The target was a DUF1667 domain-containing protein from Bacillota.

Target sequence: MKELICIVCPRGCILKVDAQKNVTGNLCSRGIDYAIQETTNPVRNLTTSIKVRNRPHTYVSVKTSAPVPKNKLLPMMEIINGLTVAAPTTIGQIVKANIMDLNINVIITKKID

Starting binder sequence: SESEEYKLAKLLEEQFDTKIEDIKKMSSDEAEDAIKEFKEHFKNNISIFRDDPELMELFLKDFIQFEEYFEEVMEEIERRE

This is the structural model for those sequences.
Amino acid sequence: MKELICIVCPRGCILKVDAQKNVTGNLCSRGIDYAIQETTNPVRNLTTSIKVRNRPHTYVSVKTSAPVPKNKLLPMMEIINGLTVAAPTTIGQIVKANIMDLNINVIITKKID
Amino acid sequence: SESEEYKLAKLLEEQFDTKIEDIKKMSSDEAEDAIKEFKEHFKNNISIFRDDPELMELFLKDFIQFEEYFEEVMEEIERRE
């Protein structure tokens, strides 16, 4: 029996998942889907910053366009750490398309002039 | 022999050292903004380890230490100015 806290909404239901993937403690069906995914193929959002190569000592915030399989985060962060971008930047600008062939983009979340 | 999760946590912590050296070279206004953004990324990334309470505790402890260190960095920058 695994216990986890549902993060789908602010209620924070305490979910219990047995070996047969039966879920209890949820108030809605989204808690069931979350608990099954979290115990079988967990996903995460990744945020960081990358260097702006034409501005001294400057970094710009980026994020992944969709949740990333947890077991892909380390190789993905290693790729992102090698990325740079030139100013000016716009919010939503894609710095790396289809990273690791996952249909996930690395996008800019801050305007740099 | 280190788990991939632990290696990821170390990688995220090591990014701090690289970026802090650039922060020390900024003006005080630029440094304040950069520190604020770093804290937001760190907080957002804490949830990566929500299924590993030991790593999550380590990250929370690191966050407190970072805040204390950032106060020292800002004092150093302001003294230079």
């Amino acid at each position: 029996m695994k216990e986890l806290i549902c993060i789908v909404c602010p209620r924070g239901c305490i979910l219990k998942v047995d070996a047969q993937k039966n879920v209890t403690g949820n108030l809605c069906s989204r808690g069931i889907d979350y608990a099954i995914q979290e115990t079988t193929n967990p996903v995460r959002n990744l945020t960081t910053s990358i260097k702006v190569r034409n501005r001294p000592h400057t970094y710009v915030s980026v994020k992944t366009s969709a949740p990333v399989p947890k077991n892909k985060l380390l190789p993905m962060m290693e790729i992102i750490n090698g990325l740079t971008v030139a100013a000016p930047t716009t919010i939503g600008q894609i710095v790396k398309a289809n990273i690791m062939d996952l249909n996930i983009n690395v996008i800019i979340t801050k305007k740099i002039d | 022999s280190e788990s991939e999760e632990y290696k990821l946590a170390k990688l995220l912590e090591e990014q701090f050292d690289t970026k802090i050296e650039d922060i020390k070279k900024m003006s005080s206004d630029e440094a304040e903004d950069a520190i604020k953004e770093f804290k937001e990324h760190f907080k957002n990334n804490i949830s990566i380890f929500r299924d590993d309470p030991e790593l999550m505790e380590l990250f929370l402890k690191d966050f407190i230490q970072f805040e204390e260190y950032f106060e020292e960095v800002m004092e150093e920058i302001e003294r230079r100015e």

All structures and binding effects described here were computed, and none was measured.

Summary for Glu37Arg: a large predicted setback. Glu37, on the binder's second helix, had rested against target Lys110 and formed a salt bridge with it. With arginine there, the binder could not be placed reliably on the target. The likely cause was that a charge attraction had become a repulsion. The starting design remained the baseline.

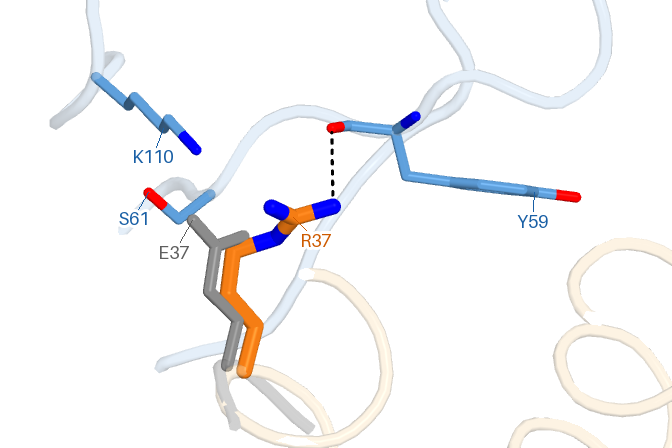
Glu37Arg is shown with the old side chain in gray, the new one in orange, and target Tyr59, Ser61 and Lys110 in blue. These views use one predicted model apiece and draw its polar contacts as dashes; the description keeps to bonds found in a majority of the models.

The way I saw it, Leu12Phe was a non-event for predicted binding. Leu12, on the binder's first helix, had only grazed target Met77. The larger ring packed against that methionine, and binder Leu8 now reached it too. The added hydrophobic contact brought no clear benefit, and the swap was not kept.

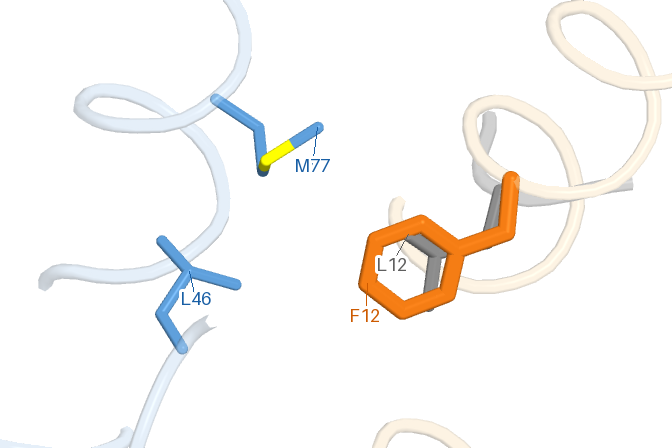
Leu12Phe is shown beside target Leu46 and Met77.

Evaluated His41Arg. This mutant was predicted to bind far more weakly than the baseline. From the second helix, His41 had nestled against target Thr47, Thr48 and Ser61, hydrogen bonding to Thr47, Ser61 and the backbone of Thr48. The mutant gave no trustworthy bound structure. I inferred that a long, charged arginine could not stand in for a compact ring among these small polar residues. His41 stayed.

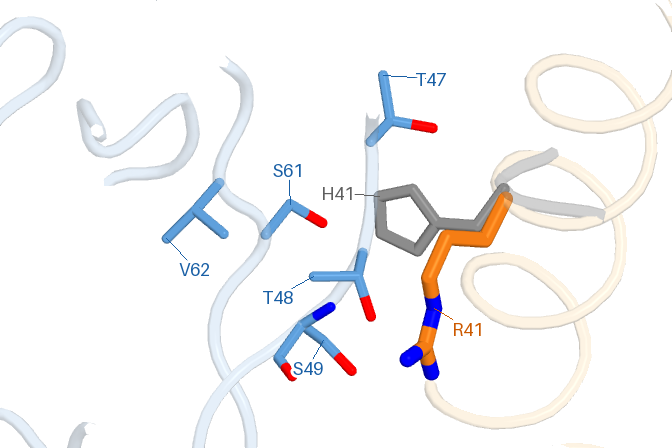
His41Arg is overlaid on the baseline's pose, with target Thr47, Thr48, Ser49, Ser61 and Val62.

Summary for Ile48Asp: a severe setback in modelled binding. Ile48, on the second helix, had lain against target Arg44 and Leu73 while its backbone hydrogen bonded to Arg44. With aspartate, the binding arrangement became uncertain. A carboxylate is costly to take out of water and probably made a poor neighbor for the target's leucine, even with an arginine nearby. The swap was dropped.

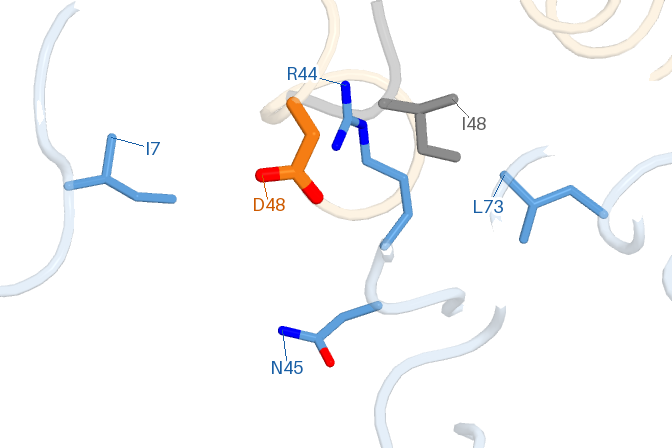
Ile48Asp is laid onto the baseline's pose among target Ile7, Arg44, Asn45 and Leu73.

As I read it, Ile48Lys was a heavy loss for predicted binding. No dependable complex emerged to show what became of the isoleucine's contacts with target Arg44 and Leu73. Lysine may have repelled that arginine, but since both charges had fared badly here, the simpler inference was that the site favored a hydrophobic side chain. The baseline kept Ile48.

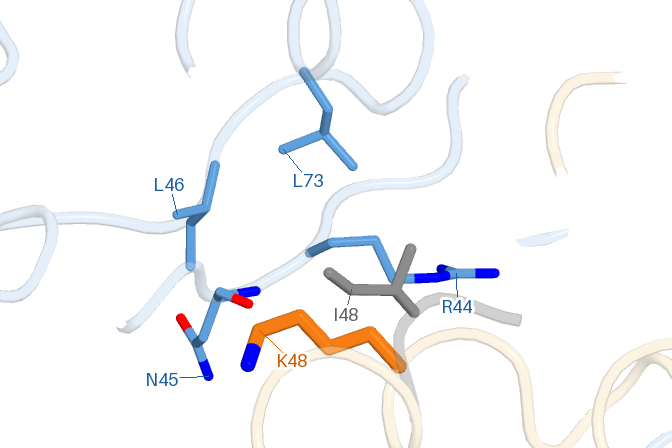
Ile48Lys is superimposed on the baseline's pose, with target Arg44, Asn45, Leu46 and Leu73.

Evaluated Leu11Ile. This binder was expected to bind more weakly than the baseline. Leu11, on the first helix, had packed against target Met77, whereas isoleucine only skimmed target Leu74, Met77, Glu78 and Asn81. Elsewhere, binder Glu4 and Leu8 picked up contacts with target Leu74 and Met77, respectively, and binder Arg50 lost its hydrogen bond to target Tyr34. Isoleucine branches closer to the backbone than leucine, which may have kept its bulk from settling onto the methionine. The swap was discarded.

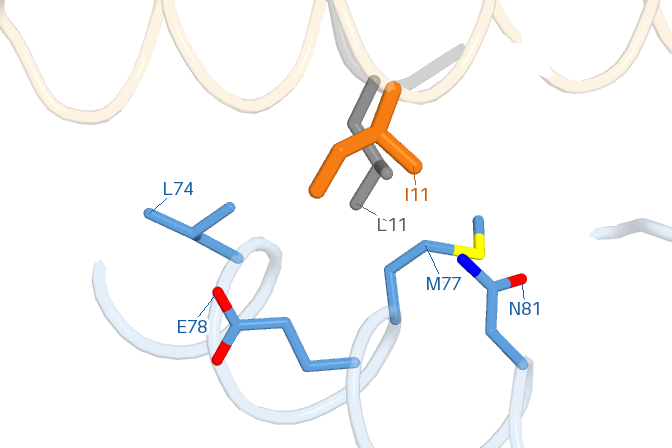
Leu11Ile appears with target Leu74, Met77, Glu78 and Asn81.

Summary for Glu4Asp: a neutral change in the prediction. Glu4, early in the first helix, had made only glancing contact with target Asn71 and Leu74. The shorter aspartate settled against Leu74, and binder Leu8 gained contact with target Met77, while binder Met26 lost its packing against target His57. The charge was conserved and these shifts seemed to matter little, so Glu4 stayed.

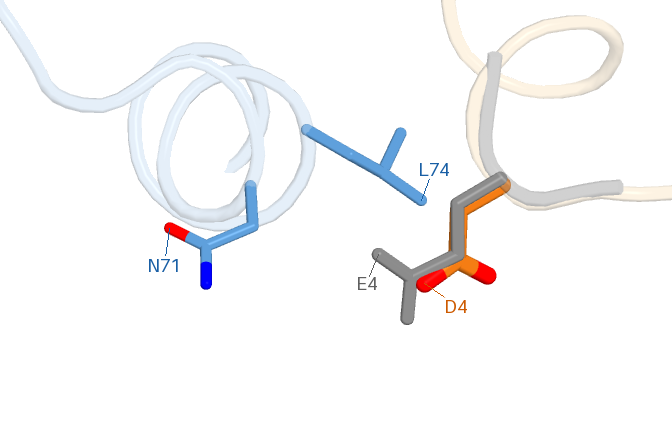
Glu4Asp is drawn next to target Asn71 and Leu74.

To my eye, Asn44Leu made no real difference to computed binding. Asn44, on the second helix, had scarcely reached target Thr47, and leucine packed against it. Binder Leu8 also met target Met77, but binder His41 lost its hydrogen bonds to target Thr47 and the Thr48 backbone. New packing may have been offset by lost polar contacts. The baseline was unchanged.

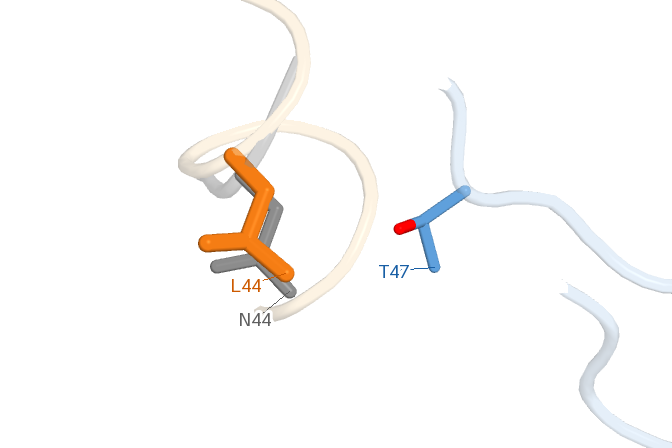
Asn44Leu is shown with target Thr47.

Evaluated Leu11His. This mutant was predicted to bind about as strongly as the baseline. Where leucine had leaned on target Met77, histidine leaned on target Leu74, on the same target helix. Taken with the isoleucine mutant, this suggested that position 11 depended more on a shape that could pack against that helix than on hydrophobicity alone. Leu11 was retained.

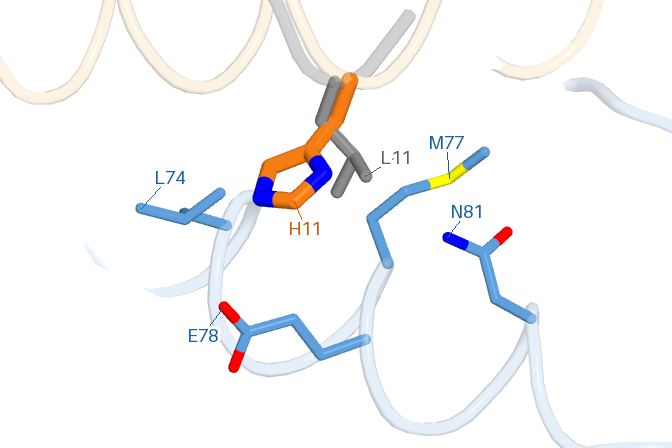
Leu11His is seen alongside target Leu74, Met77, Glu78 and Asn81.

Summary for Glu5Lys: a predicted setback. Glu5, on the first helix, had lain along target Lys70 in a salt bridge. The new lysine made no lasting contact with the target, and binder Met26 also lost its packing against target His57. Replacing an attractive pair with like charges was the most plausible cause. The swap was not carried forward.

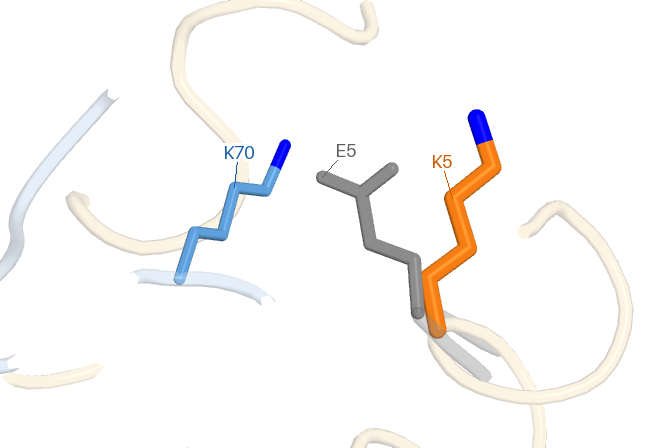
Glu5Lys is drawn with target Lys70.

The way I saw it, Leu8Ala was a large loss for modelled binding. Leu8 had extended from the first helix onto target Leu73 and Leu74. With alanine, the binder's position on the target was no longer well defined. A methyl group was presumably too small to cover this hydrophobic patch, and the baseline kept its leucine.

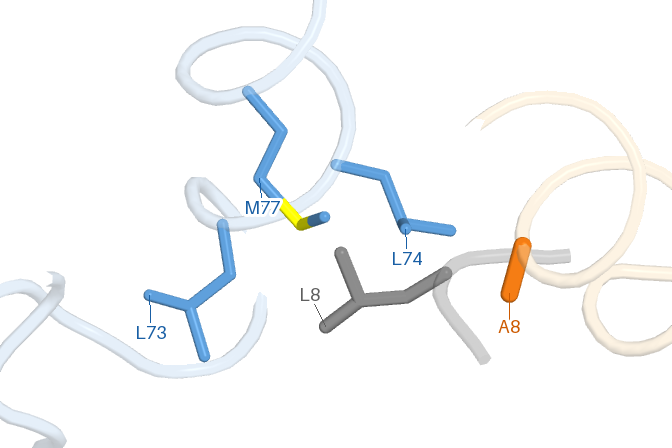
Leu8Ala appears beside target Leu73, Leu74 and Met77.

Evaluated Asp51Lys. Its computed binding was far weaker than the baseline's. Asp51, in the loop after the second helix, had formed salt bridges with target Arg44 and Lys70, despite sitting near the like charge of target Glu38. The mutant yielded no reliable complex. Lysine might have suited the glutamate, but repulsion from the target's basic residues probably dominated. Asp51 remained.

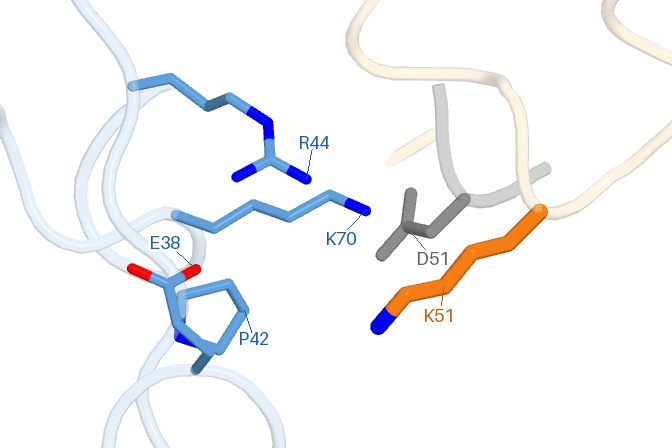
Asp51Lys is shown among target Glu38, Pro42, Arg44 and Lys70.

Summary for Leu12Ala: a major predicted setback. Leu12 had merely brushed target Met77, yet the alanine mutant could not be positioned with confidence, so direct contacts did not explain the result. Since phenylalanine had been tolerated, hydrophobic bulk here may have supported the binder's own fold or held neighboring side chains in place. The swap was rejected.

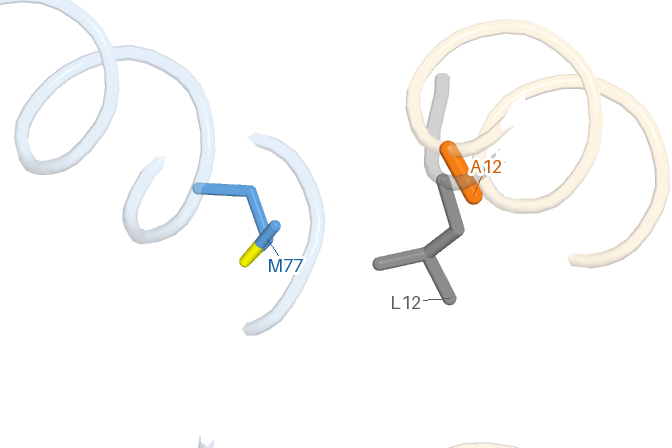
Leu12Ala is pictured with target Met77.

As I read it, Ile48Ser was a steep loss for expected binding. Serine preserved the backbone hydrogen bond to target Arg44 and still lay against that residue, but the contact with target Leu73 was gone. This pointed to hydrophobic packing on Leu73 as the isoleucine's key contribution, a reading that also fitted the aspartate and lysine mutants. Ile48 stayed in the baseline.

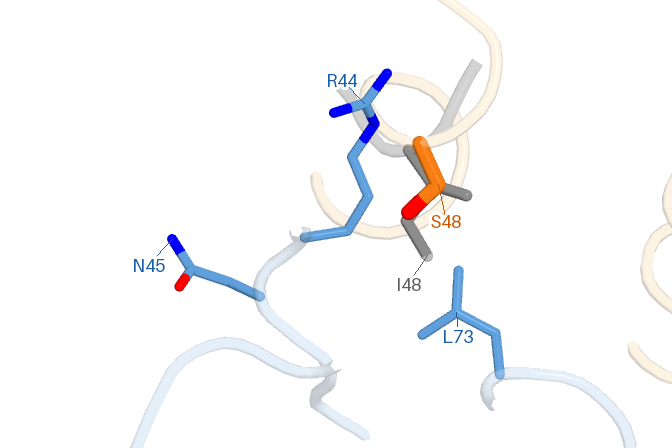
Ile48Ser is drawn beside target Arg44, Asn45 and Leu73.

Evaluated Asp51Asn. This binder was predicted to bind more weakly than the baseline. The neutral amide gave up the salt bridges to target Arg44 and Lys70, instead hydrogen bonding to target Glu38 and touching target Leu4. Nearby, binder Asp52 paired with target Lys70, while binder Arg50 gained a backbone hydrogen bond to target Arg44 and lost its salt bridge to target Glu38. The new contacts apparently did not make up for the missing negative charge at position 51, and the swap was set aside.

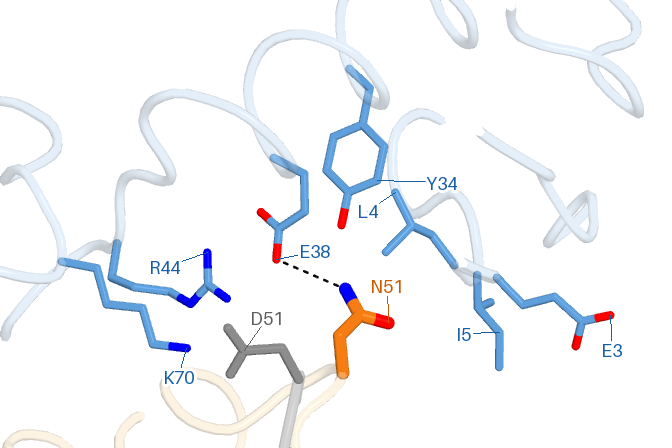
Asp51Asn is shown with target Glu3, Leu4, Ile5, Tyr34, Glu38, Arg44 and Lys70.

Summary for Glu37Asp: a predicted improvement. Aspartate kept the salt bridge to target Lys110, though without the glutamate's packing, and binder Asp33 now paired with that lysine as well. Binder Glu4 and Leu8 gained contacts with target Leu74 and Met77, respectively. Meanwhile, binder Asp22 lost its salt bridge to target Lys51, and binder Met26 eased away from target His57. The shorter acid may have let the binder's aspartates share target Lys110, consistent with arginine's poor showing here, although the other shifts could have contributed. This mutant became the baseline.

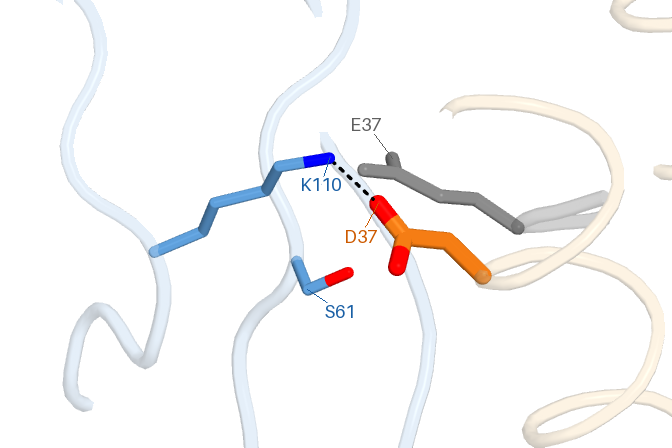
Glu37Asp appears with target Ser61 and Lys110.

To my eye, Met26Glu was a large loss for predicted binding. In the new baseline, Met26, in the loop between the first and second helices, hardly met target His57. Glutamate packed against it, but binder Glu4 lost its packing on target Leu74, and binder Arg50 lost its hydrogen bond to target Tyr34. These distant changes did not readily explain so large a drop. Perhaps the methionine had helped hold the binder's helices in position. The swap was dropped.

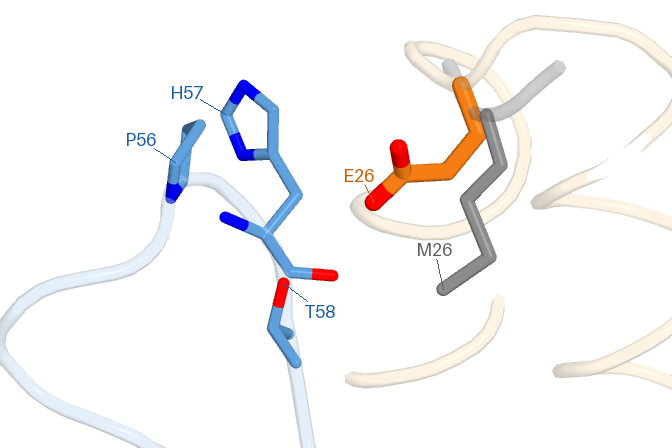
Met26Glu is drawn near target Pro56, His57 and Thr58.

Evaluated Lys25His. This mutant was expected to bind about as strongly as the baseline. Lys25, at the end of the first helix, had rested on target His57, and histidine did the same, with no changes elsewhere. A small ring seemed to serve about as well as lysine's flexible chain. The baseline stood.

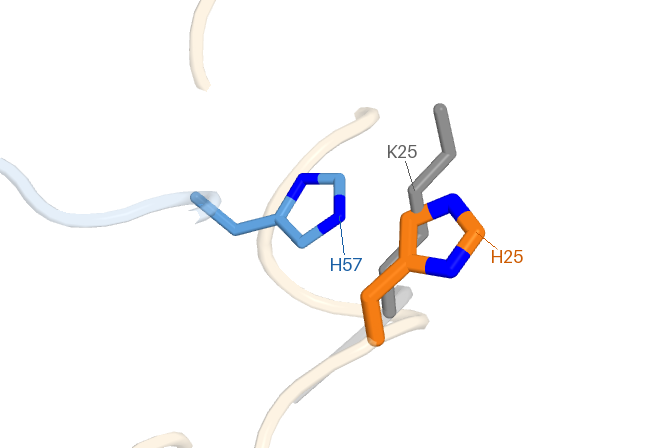
Lys25His is shown beside target His57.

Summary for Lys25Tyr: an improvement in modelled binding. Tyrosine packed against target His57, as lysine had, and the only other change was that binder Asn44 lost a hydrogen bond to target Thr47. The contacts alone therefore did not account for the gain. Since histidine had been neutral, a ring as such seemed insufficient, and tyrosine's broader face may have covered the target's histidine more fully. The swap was kept.

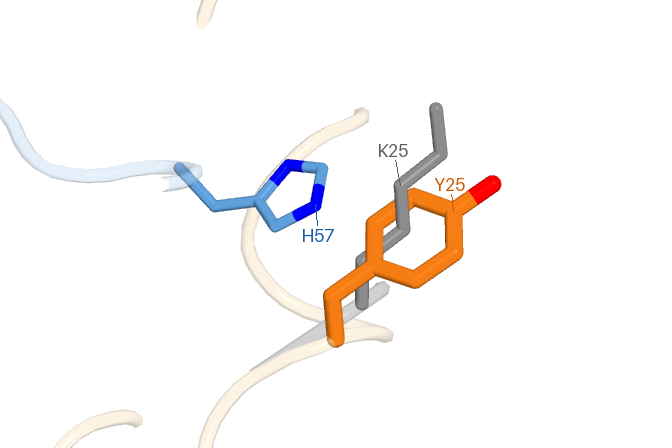
Lys25Tyr is shown beside target His57.

The best design overall was Lys25Tyr + Glu37Asp. It was predicted to bind far better than the starting design, and its interface was modelled with confidence.

Final binder sequence: SESEEYKLAKLLEEQFDTKIEDIKYMSSDEAEDAIKDFKEHFKNNISIFRDDPELMELFLKDFIQFEEYFEEVMEEIERRE

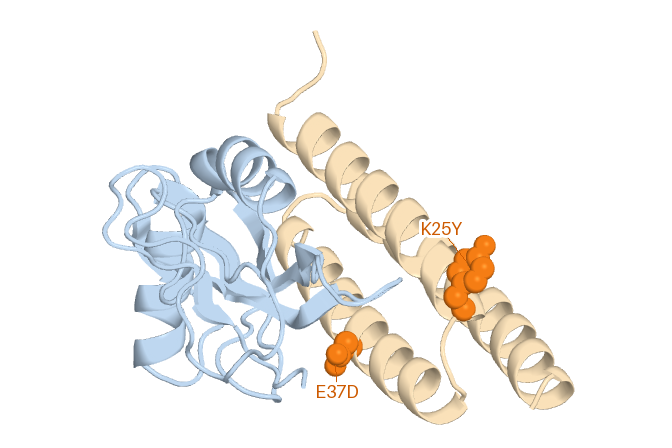
The whole final complex is shown with the target in pale blue, the binder in pale orange, and the side chains of Lys25Tyr + Glu37Asp as orange spheres.

Along the binder's first helix, the predictions favored substantial hydrophobic side chains facing target Leu73, Leu74 and Met77. Binder Leu8 and Leu12 both appeared to need their bulk, and phenylalanine was acceptable at position 12. Position 11 did equally well with leucine or histidine. At the end of that helix, tyrosine was the best residue tried at position 25, against target His57. Binder Gln15 met target Asn81, binder Lys19 hydrogen bonded to target Thr48 and Ser49, and binder Asp22 did so to target His57 and Tyr59, but no mutant tested those positions.

On the second helix and the following loop, the predictions favored histidine at position 41, among target Thr47, Thr48, Ser49 and Ser61, and a hydrophobic isoleucine at position 48, reaching target Leu73. Binder Arg50 engaged target Ile7, Tyr34, Glu38 and Arg44, though it was never varied. Acids were preferred opposite the target's basic residues: binder Glu5 for Lys70, binder Asp51 for Arg44 and Lys70, and binder Asp37, ahead of glutamate, for Lys110.

The changes to avoid, by these predictions, were a positive charge at binder positions 5, 37 or 51, a neutral amide at 51, arginine at 41, charged or small polar residues at 48, alanine at 8 or 12, isoleucine at 11, and glutamate in place of the loop methionine at 26.